# Interface variants of an antibody Fv against a glutaredoxin domain-containing protein

The starting design is an antibody Fv modelled against a glutaredoxin domain-containing protein from Chloroflexota, where it lies across a helical surface and the neighbouring loops. All structures and effects on binding described here are computed, and none is measured.

Target sequence: MDRELVMYVRDSYCPGVALARDLLTRYQIPYREVSIDSDPANADRLKAWTHGYSVPTLILAHPGADTPYTDFLPRPTDRSIKGYDRGPMITEPNNRDLENWLHKNGFLDKPYSR

Starting design: VH: QVQLVQSGAEVKKPGASVKVSCKASGYTFHDWFMHWVRQAPGQGLEWMGYINPQFGTTKYNEKFKGKATMTSDTSASTAYMELSSLRSDDTAVYYCARLSDYSAVILYWGQGTTVTVSS VL: DIVMTQSPSTLSASVGDRVTITCKASQSISDMLAWYQQKPGKAPKLLISDASTLQSGVPSRFSGSGSGTEFTLTISSLQPDDFATYFCQQAWSKSFTFGQGTKLEIK

Structure prediction before any mutation:
Amino acid sequence: MDRELVMYVRDSYCPGVALARDLLTRYQIPYREVSIDSDPANADRLKAWTHGYSVPTLILAHPGADTPYTDFLPRPTDRSIKGYDRGPMITEPNNRDLENWLHKNGFLDKPYSR
Amino acid sequence: QVQLVQSGAEVKKPGASVKVSCKASGYTFHDWFMHWVRQAPGQGLEWMGYINPQFGTTKYNEKFKGKATMTSDTSASTAYMELSSLRSDDTAVYYCARLSDYSAVILYWGQGTTVTVSS
Amino acid sequence: DIVMTQSPSTLSASVGDRVTITCKASQSISDMLAWYQQKPGKAPKLLISDASTLQSGVPSRFSGSGSGTEFTLTISSLQPDDFATYFCQQAWSKSFTFGQGTKLEIK
Repeated sequence: MDRELVMYVRDSYCPGVALARDLLTRYQIPYREVSIDSDPANADRLKAWTHGYSVPTLILAHPGADTPYTDFLPRPTDRSIKGYDRGPMITEPNNRDLENWLHKNGFLDKPYSR
Repeated sequence: QVQLVQSGAEVKKPGASVKVSCKASGYTFHDWFMHWVRQAPGQGLEWMGYINPQFGTTKYNEKFKGKATMTSDTSASTAYMELSSLRSDDTAVYYCARLSDYSAVILYWGQGTTVTVSS
Repeated sequence: DIVMTQSPSTLSASVGDRVTITCKASQSISDMLAWYQQKPGKAPKLLISDASTLQSGVPSRFSGSGSGTEFTLTISSLQPDDFATYFCQQAWSKSFTFGQGTKLEIK
């Protein structure tokens, strides 16, 4: 089953989105962006998933879909949601979290430790 | 506690170059952009660009393309900015800067490096 | 680039005064505006992010308001330590731009 990498973003500058874009471009990983400022439905989904408007949020979706292809873990109660692997979803990852999540899900060959 | 410590003041003649360093501590250096901002004497602040230390990628303000070159050394947790072909109007204080964890605003500033270009 | 215009350029005031500095953006920047204080020979210091969010350790006499294109920084009762230059900065675009500054002088 093909899966599409989708990144939730906003129209204003976000350093986390810029970092994720650099990483995805550097590794030549195809992805699609969904803006929470262009359609209220996108903002509503992000609010439901993160209890905020936390970008970037990356999901694995069926091709063309804007929602995860399978069930995902609930928001954690004992740690930050940032970089937490929810299965087909990850919110505000740092570079290492994003590399590991992409590798786990088959979008990136195992990265070498630097 | 995030700290950005810059190299000392420089006096240069027109046509020379200068390389300013910015040593970072208190966070994982390669996880964050390093920004550079200049302030000419008695003037406001101008954003110059940033480097992504993870990949060495850069984004420059168009005004400074060809003038500034931003690099970094992750093993030393240090960012660099080189200014080439110096002219008197390059005289300014140059700051390295890192954004807040929570918003796209500058929270951490180096102490500034004064570069003076005079004949 | 998004042009940020501050007013006034210079403001003379006395200790205890209420002062207001205005920043206008050439396009809507939502609430993506920061205020900085800078004293001579020092790096700028962040006072306010997101138009109105007071940075930790900043005295409560500082407040910010506005959205869209017009923003204000208010100091409710001016103290001697507040005589400095103030800059606004838009955080909407990746090409950050700053206002020209407002110098707040005694008297």

Binder residues carry the prefix HC (heavy chain) or LC (light chain), and unprefixed residues belong to the target. Numbering runs sequentially along each chain and follows no antibody scheme.

CDR-L3 meets the target loop bearing S12 and Y13 through LC W92, LC K94 and LC F96. The heavy chain follows the adjoining helix: HC L99 and HC A104 rest on P15, HC F33 covers A18 and L19, HC N52 and HC T57 hydrogen-bond to D22, and HC F55 lies against L23, R26 and Y27. HC D31 and HC Q54 reach a second segment around N94 and N95. Each trial edits the template, the best design so far, and is compared with it.

## Trial 1: HC D31S

HC D31, in CDR-H1, rests against the target loop residue N94. Replacing it with serine is predicted to impair binding, and the template is unchanged. The variant has no reliable pose, so its contacts are unknown. Serine may lack the reach or charge that suits this polar edge.

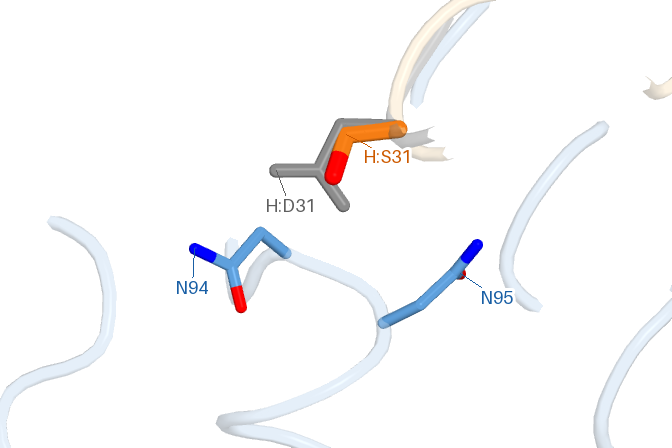
HC D31S is overlaid on the template's pose near target N94 and N95, with the old side chain gray, the new one orange and target residues blue. Here and below, any dashes link polar atoms that lie close in one sampled model; a bond that most other predictions lack is treated as absent in the text.

## Trial 2: LC W92E

LC W92, in CDR-L3, lies against S12 and shares a backbone-to-backbone hydrogen bond with Y13. Glutamate here is predicted to impair binding and is not kept. The complex cannot be placed with confidence. Glutamate could in principle form the same backbone bond, so the lost indole surface or the added charge is the likelier cause.

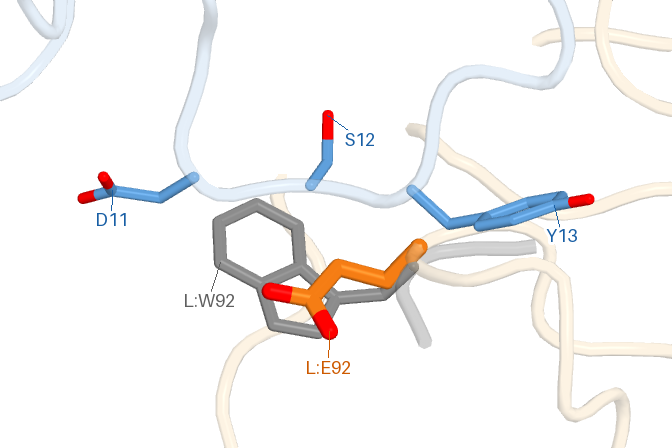
LC W92E is laid onto the template's pose beside target D11, S12 and Y13.

## Trial 3: HC Y50R + HC Q54G

Both edits fall in CDR-H2, where HC Y50 grazes Y13 and HC Q54 contacts N95 and hydrogen-bonds to E99. Together they are predicted to impair binding, so neither is retained. No dependable pose emerges. A charge near the ring of Y13 or a loop loosened by glycine could be responsible, but the trial cannot separate them.

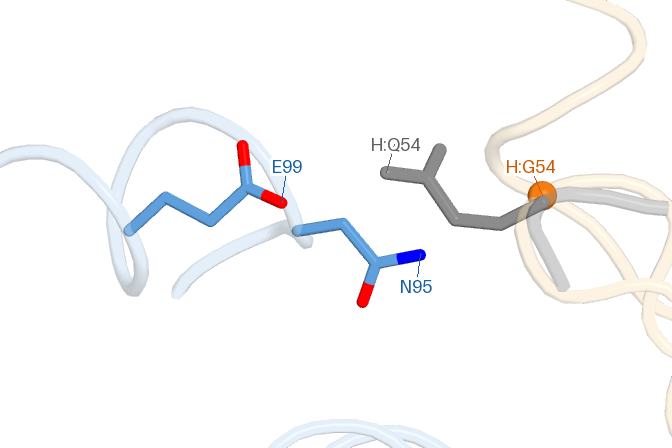
HC Q54G is superimposed on the template's pose with target N95 and E99.

## Trial 4: HC N52L + HC Q54A

This pair replaces two CDR-H2 amides with nonpolar groups: HC N52 hydrogen-bonds to D22, while HC Q54 engages N95 and E99. The prediction is impaired binding, and the template stands. The new geometry is uncertain. Leucine cannot offer a side-chain hydrogen bond to D22, a plausible cost, although this trial alone assigns the loss to neither edit.

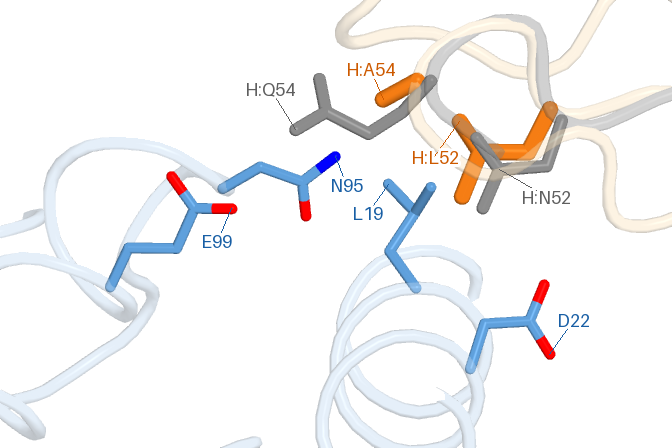
HC N52L and HC Q54A appear on the template's pose with target L19, D22, N95 and E99.

## Trial 5: HC H30T

HC H30, in CDR-H1, makes only glancing contact with N95. Threonine is predicted to improve binding, and the variant becomes the template. HC T30 now hydrogen-bonds to N95 through its backbone. The benefit is therefore probably indirect, with the smaller, branched side chain letting the main chain settle against the target.

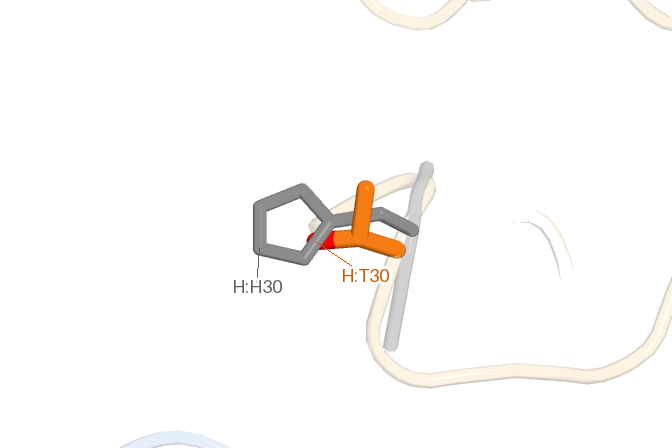
HC H30T is shown with no target residue close enough to be drawn.

## Trial 6: HC S103Y

In CDR-H3, HC S103 just brushes P15. Enlarging it to tyrosine is predicted to impair binding severely, and the edit is dropped. No trustworthy contacts can be read from the variant. With HC L99 and HC A104 already against P15, there may be no room for an aromatic ring.

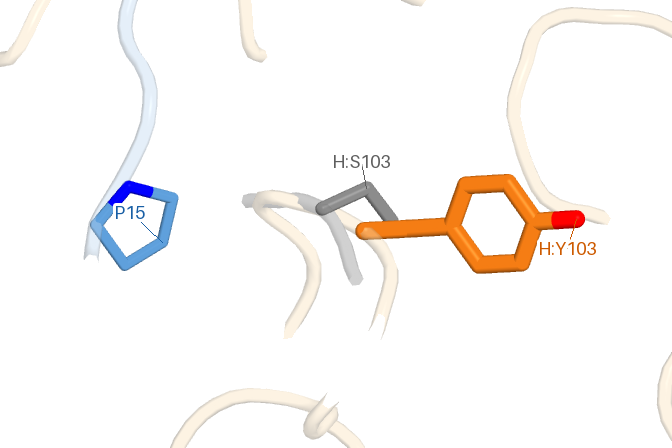
HC S103Y is shown next to target P15.

## Trial 7: HC T57Y

HC T57, in CDR-H2, hydrogen-bonds to D22 on the target helix. A large impairment of binding is predicted for tyrosine, leaving the template as it is. The pose is unresolved. Tyrosine also has a hydroxyl, but holds it much farther from the backbone, where it probably cannot meet the carboxylate without displacing the loop.

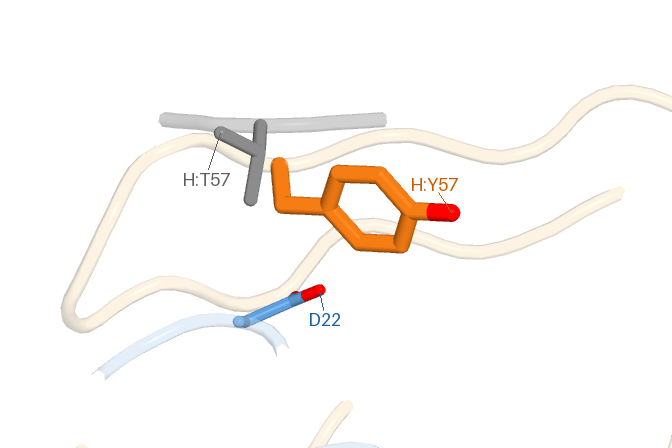
HC T57Y is overlaid on the template's pose beside target D22.

## Trial 8: HC Q54A

In the current template, HC Q54 hydrogen-bonds to N95 and E99 and lies against N95 and Y112. Alanine, introduced alone this time, is predicted to improve binding and is carried forward. HC A54 only skims N95 and R114, so the contacts do not explain the gain. Perhaps the glutamine's bonds fail to repay the cost of ordering and desolvating it. The result also points to HC N52L as the liability in trial 4, although the template has changed since then.

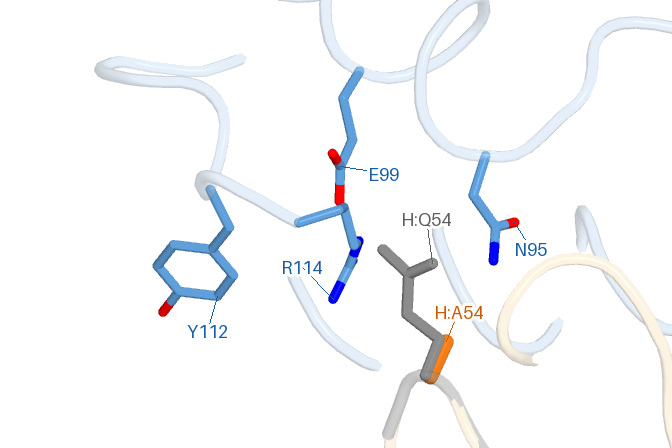
HC Q54A is shown among target N95, E99, Y112 and R114.

## Trial 9: LC A91Y

LC A91, in CDR-L3, lightly touches Y13. The change to tyrosine is predicted to improve binding and enters the template. Contact with Y13 remains marginal and offers no direct explanation. The ring may instead fill space within the Fv and steady the loops that face the target.

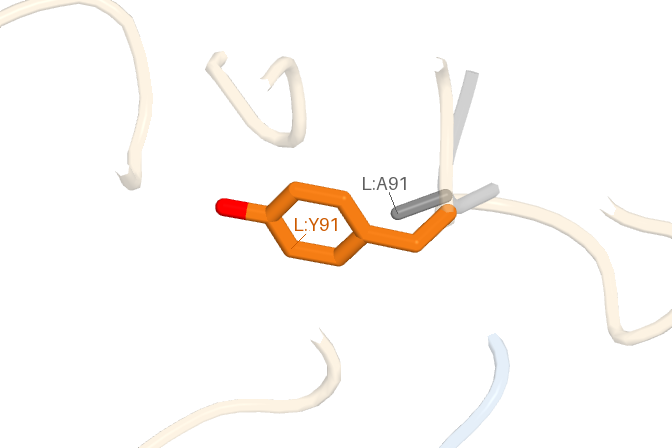
LC A91Y appears without target residues, none being near enough to draw.

## Trial 10: LC F96R

LC F96, farther along CDR-L3, sets its ring against Y13. Arginine is predicted to impair binding sharply, so phenylalanine stays. The variant yields no credible pose. A flexible, charged side chain is presumably a poor substitute for a nonpolar ring beside the target tyrosine.

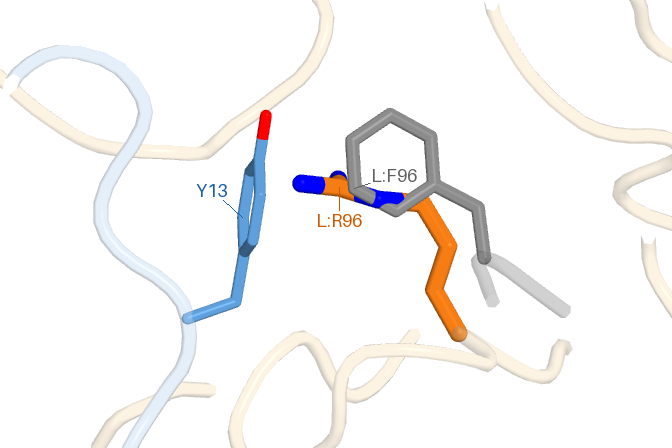
LC F96R is shown with target Y13.

## Trial 11: HC Y50F

This edit removes the hydroxyl from HC Y50, which sits at the fringe of Y13. Predicted binding is essentially unchanged, and the template keeps tyrosine. HC F50 makes the same faint contact, while HC F33 gains packing against P15. The hydroxyl appears to contribute little.

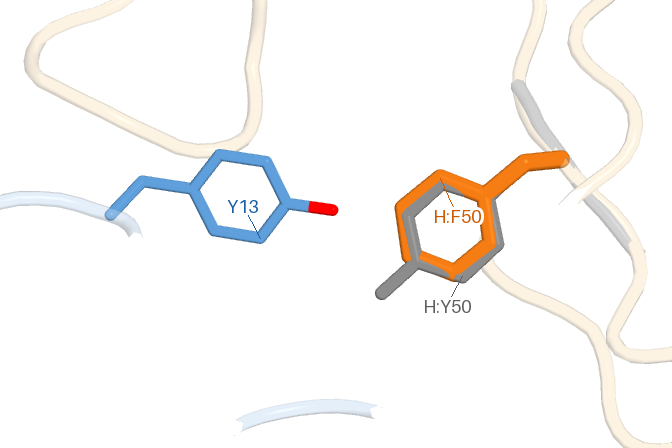
HC Y50F is drawn alongside target Y13.

## Trial 12: HC Y50M + HC F55Q

Two CDR-H2 rings are replaced together: HC Y50, which grazes Y13, and HC F55, which in this template spans D22, L23, R26 and Y27. The pair is predicted to impair binding greatly and is discarded. Its pose cannot be established. Losing the broad contact between phenylalanine and the helix seems the likelier cause, but a contribution from methionine cannot be excluded.

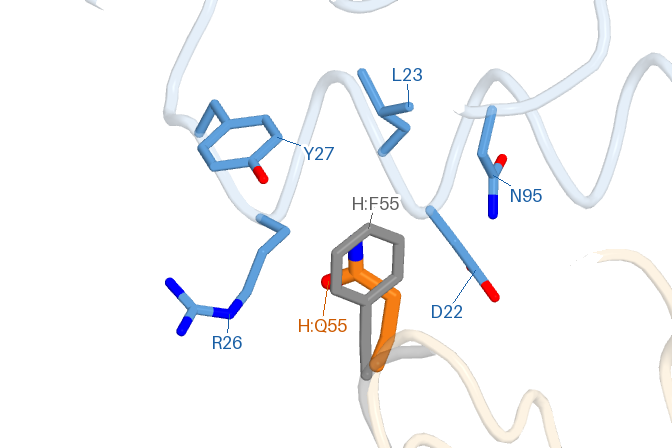
HC F55Q is laid onto the template's pose with target D22, L23, R26, Y27 and N95.

## Trial 13: HC W32Y + LC K94V

HC W32, in CDR-H1, has no persistent contact with the target, whereas LC K94, in CDR-L3, leans on Y13. The combination is predicted to improve binding, and both edits join the template. HC Y32 still lacks a steady target partner, LC V94 maintains the packing against Y13, and HC F33 now reaches P15.

Valine may supply nonpolar surface without lysine's charge and flexibility, or tyrosine may let the neighbouring HC F33 shift. Neither edit is tested alone, and the same P15 contact brings no predicted gain in trial 11.

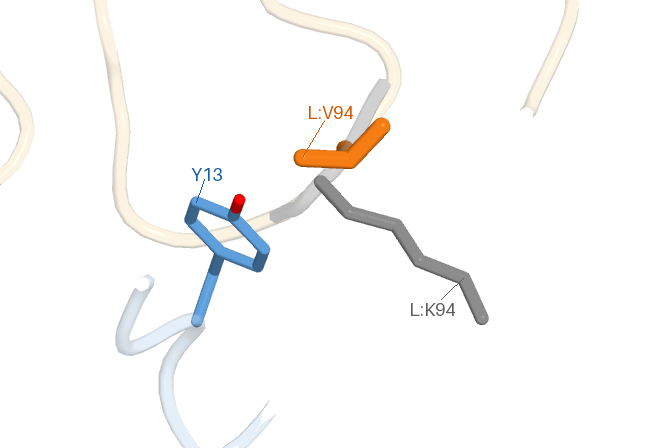
LC K94V is shown beside target Y13.

## Trial 14: LC W92S + LC F96V

Two CDR-L3 aromatics become smaller residues: LC W92, which covers S12 and bonds to the Y13 backbone, and LC F96, which presses against Y13. Binding is predicted to be heavily impaired, and the template is retained. LC S92 preserves the backbone hydrogen bond but loses the packing against S12, and LC V96 has no steady target contact. The backbone bond thus seems insufficient without the surrounding aromatic surface, though each edit's share is unknown.

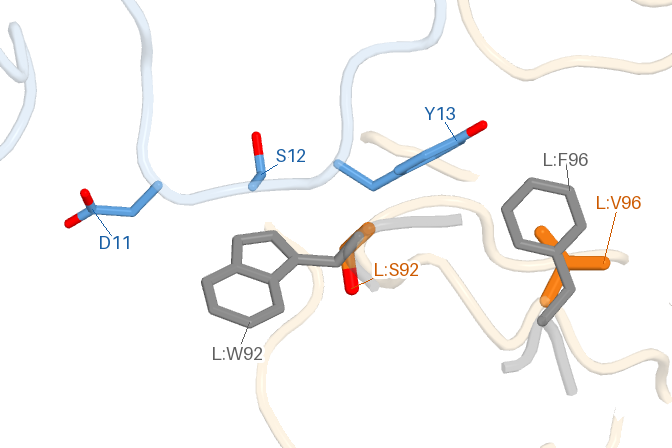
LC W92S and LC F96V are shown with target D11, S12 and Y13.

## Trial 15: HC T30S + HC L99V

Each edit trims one carbon, from HC T30, whose backbone bonds to N95, and from HC L99, which rests on P15 from CDR-H3. Little change in binding is predicted, and neither is adopted. HC S30 keeps the hydrogen bond, consistent with a main-chain role at this position. HC V99 scarcely reaches P15, while LC W92 gains contact with D11, so small losses and gains may cancel.

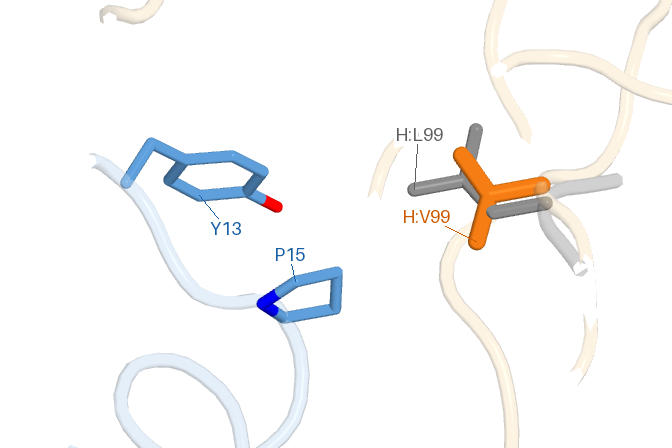
HC L99V is shown near target Y13 and P15.

## Trial 16: HC D31Y + HC F55L

HC D31 contacts N94, and HC F55 lies across D22, L23, R26 and Y27. Changing them to tyrosine and leucine is predicted to impair binding strongly, so the template keeps both original residues. No reliable arrangement is found. Leucine may cover the helix less well than a flat ring, and tyrosine may fit poorly beside N94. Trials 1 and 12 make a cost at either position plausible.

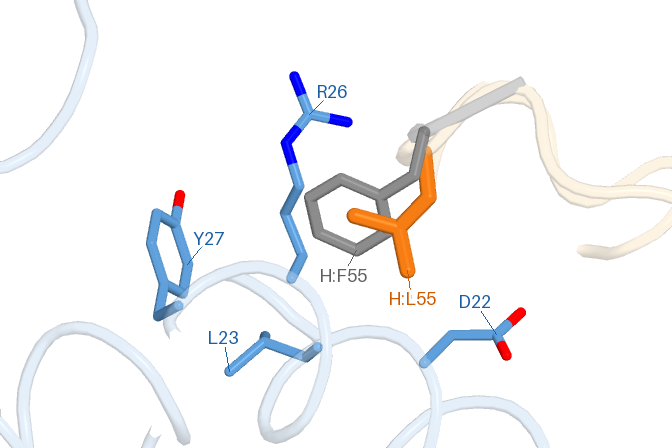
HC F55L is superimposed on the template's pose with target D22, L23, R26 and Y27.

## Trial 17: HC N52Q

HC N52 hydrogen-bonds to D22, and glutamine extends its amide by one methylene group. The edit is predicted to impair binding severely and is not kept. The variant cannot be positioned with confidence. Because the amide is preserved, the likely problem is geometry: the site seems to need a donor at asparagine's length.

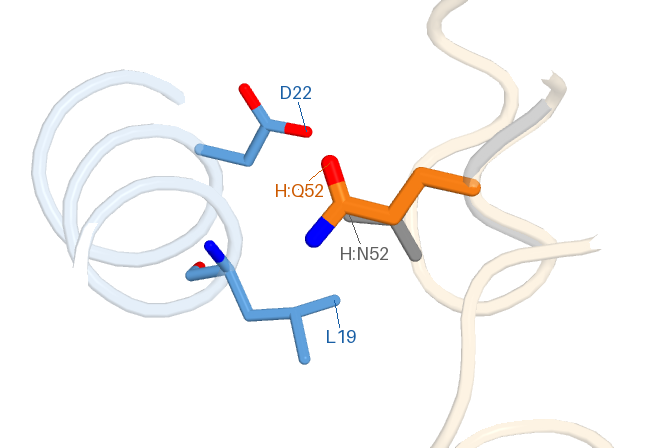
HC N52Q is overlaid on the template's pose near target L19 and D22.

## The final design: HC H30T + HC W32Y + HC Q54A + LC A91Y + LC K94V

The best design overall is the template established in trial 13. It is predicted to bind far better than the starting design, and its interface is modelled with confidence.

Final design: VH: QVQLVQSGAEVKKPGASVKVSCKASGYTFTDYFMHWVRQAPGQGLEWMGYINPAFGTTKYNEKFKGKATMTSDTSASTAYMELSSLRSDDTAVYYCARLSDYSAVILYWGQGTTVTVSS VL: DIVMTQSPSTLSASVGDRVTITCKASQSISDMLAWYQQKPGKAPKLLISDASTLQSGVPSRFSGSGSGTEFTLTISSLQPDDFATYFCQQYWSVSFTFGQGTKLEIK

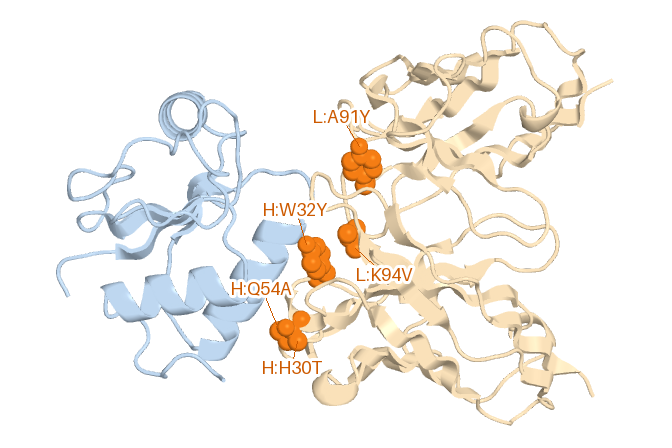
The whole final complex is shown with the target pale blue, the binder pale orange and the side chains that differ from the start as orange spheres.

## What the target wants from a binder

Along the target helix, the predictions favor short hydrogen-bond donors, HC N52 and HC T57, facing D22. Aromatic rings flank them, with HC F33 over P15, A18 and L19 and HC F55 over D22, L23, R26 and Y27. The case for these rings is less direct, since HC F33 is never edited and HC F55 is changed only in pairs. Near P15, the favored design uses aliphatic or small residues: HC L99, HC S103 and HC A104.

At the target loop, the predictions favor a largely nonpolar cradle. LC W92 covers S12, joined by LC M32, and bonds to the Y13 backbone, while LC V94, LC F96 and HC A104 pack around Y13. LC Y91 is preferred to alanine despite its slight contact. Near N94 and N95, the preferred arrangement keeps HC D31, places threonine or perhaps serine at HC position 30 with its backbone bonded to N95, and uses alanine in place of glutamine at HC position 54.

The predictions argue against charged or small replacements for the CDR-L3 aromatics, a bulky ring at HC position 103, loss of the HC F55 ring, and longer side chains at the two positions that hydrogen-bond to D22.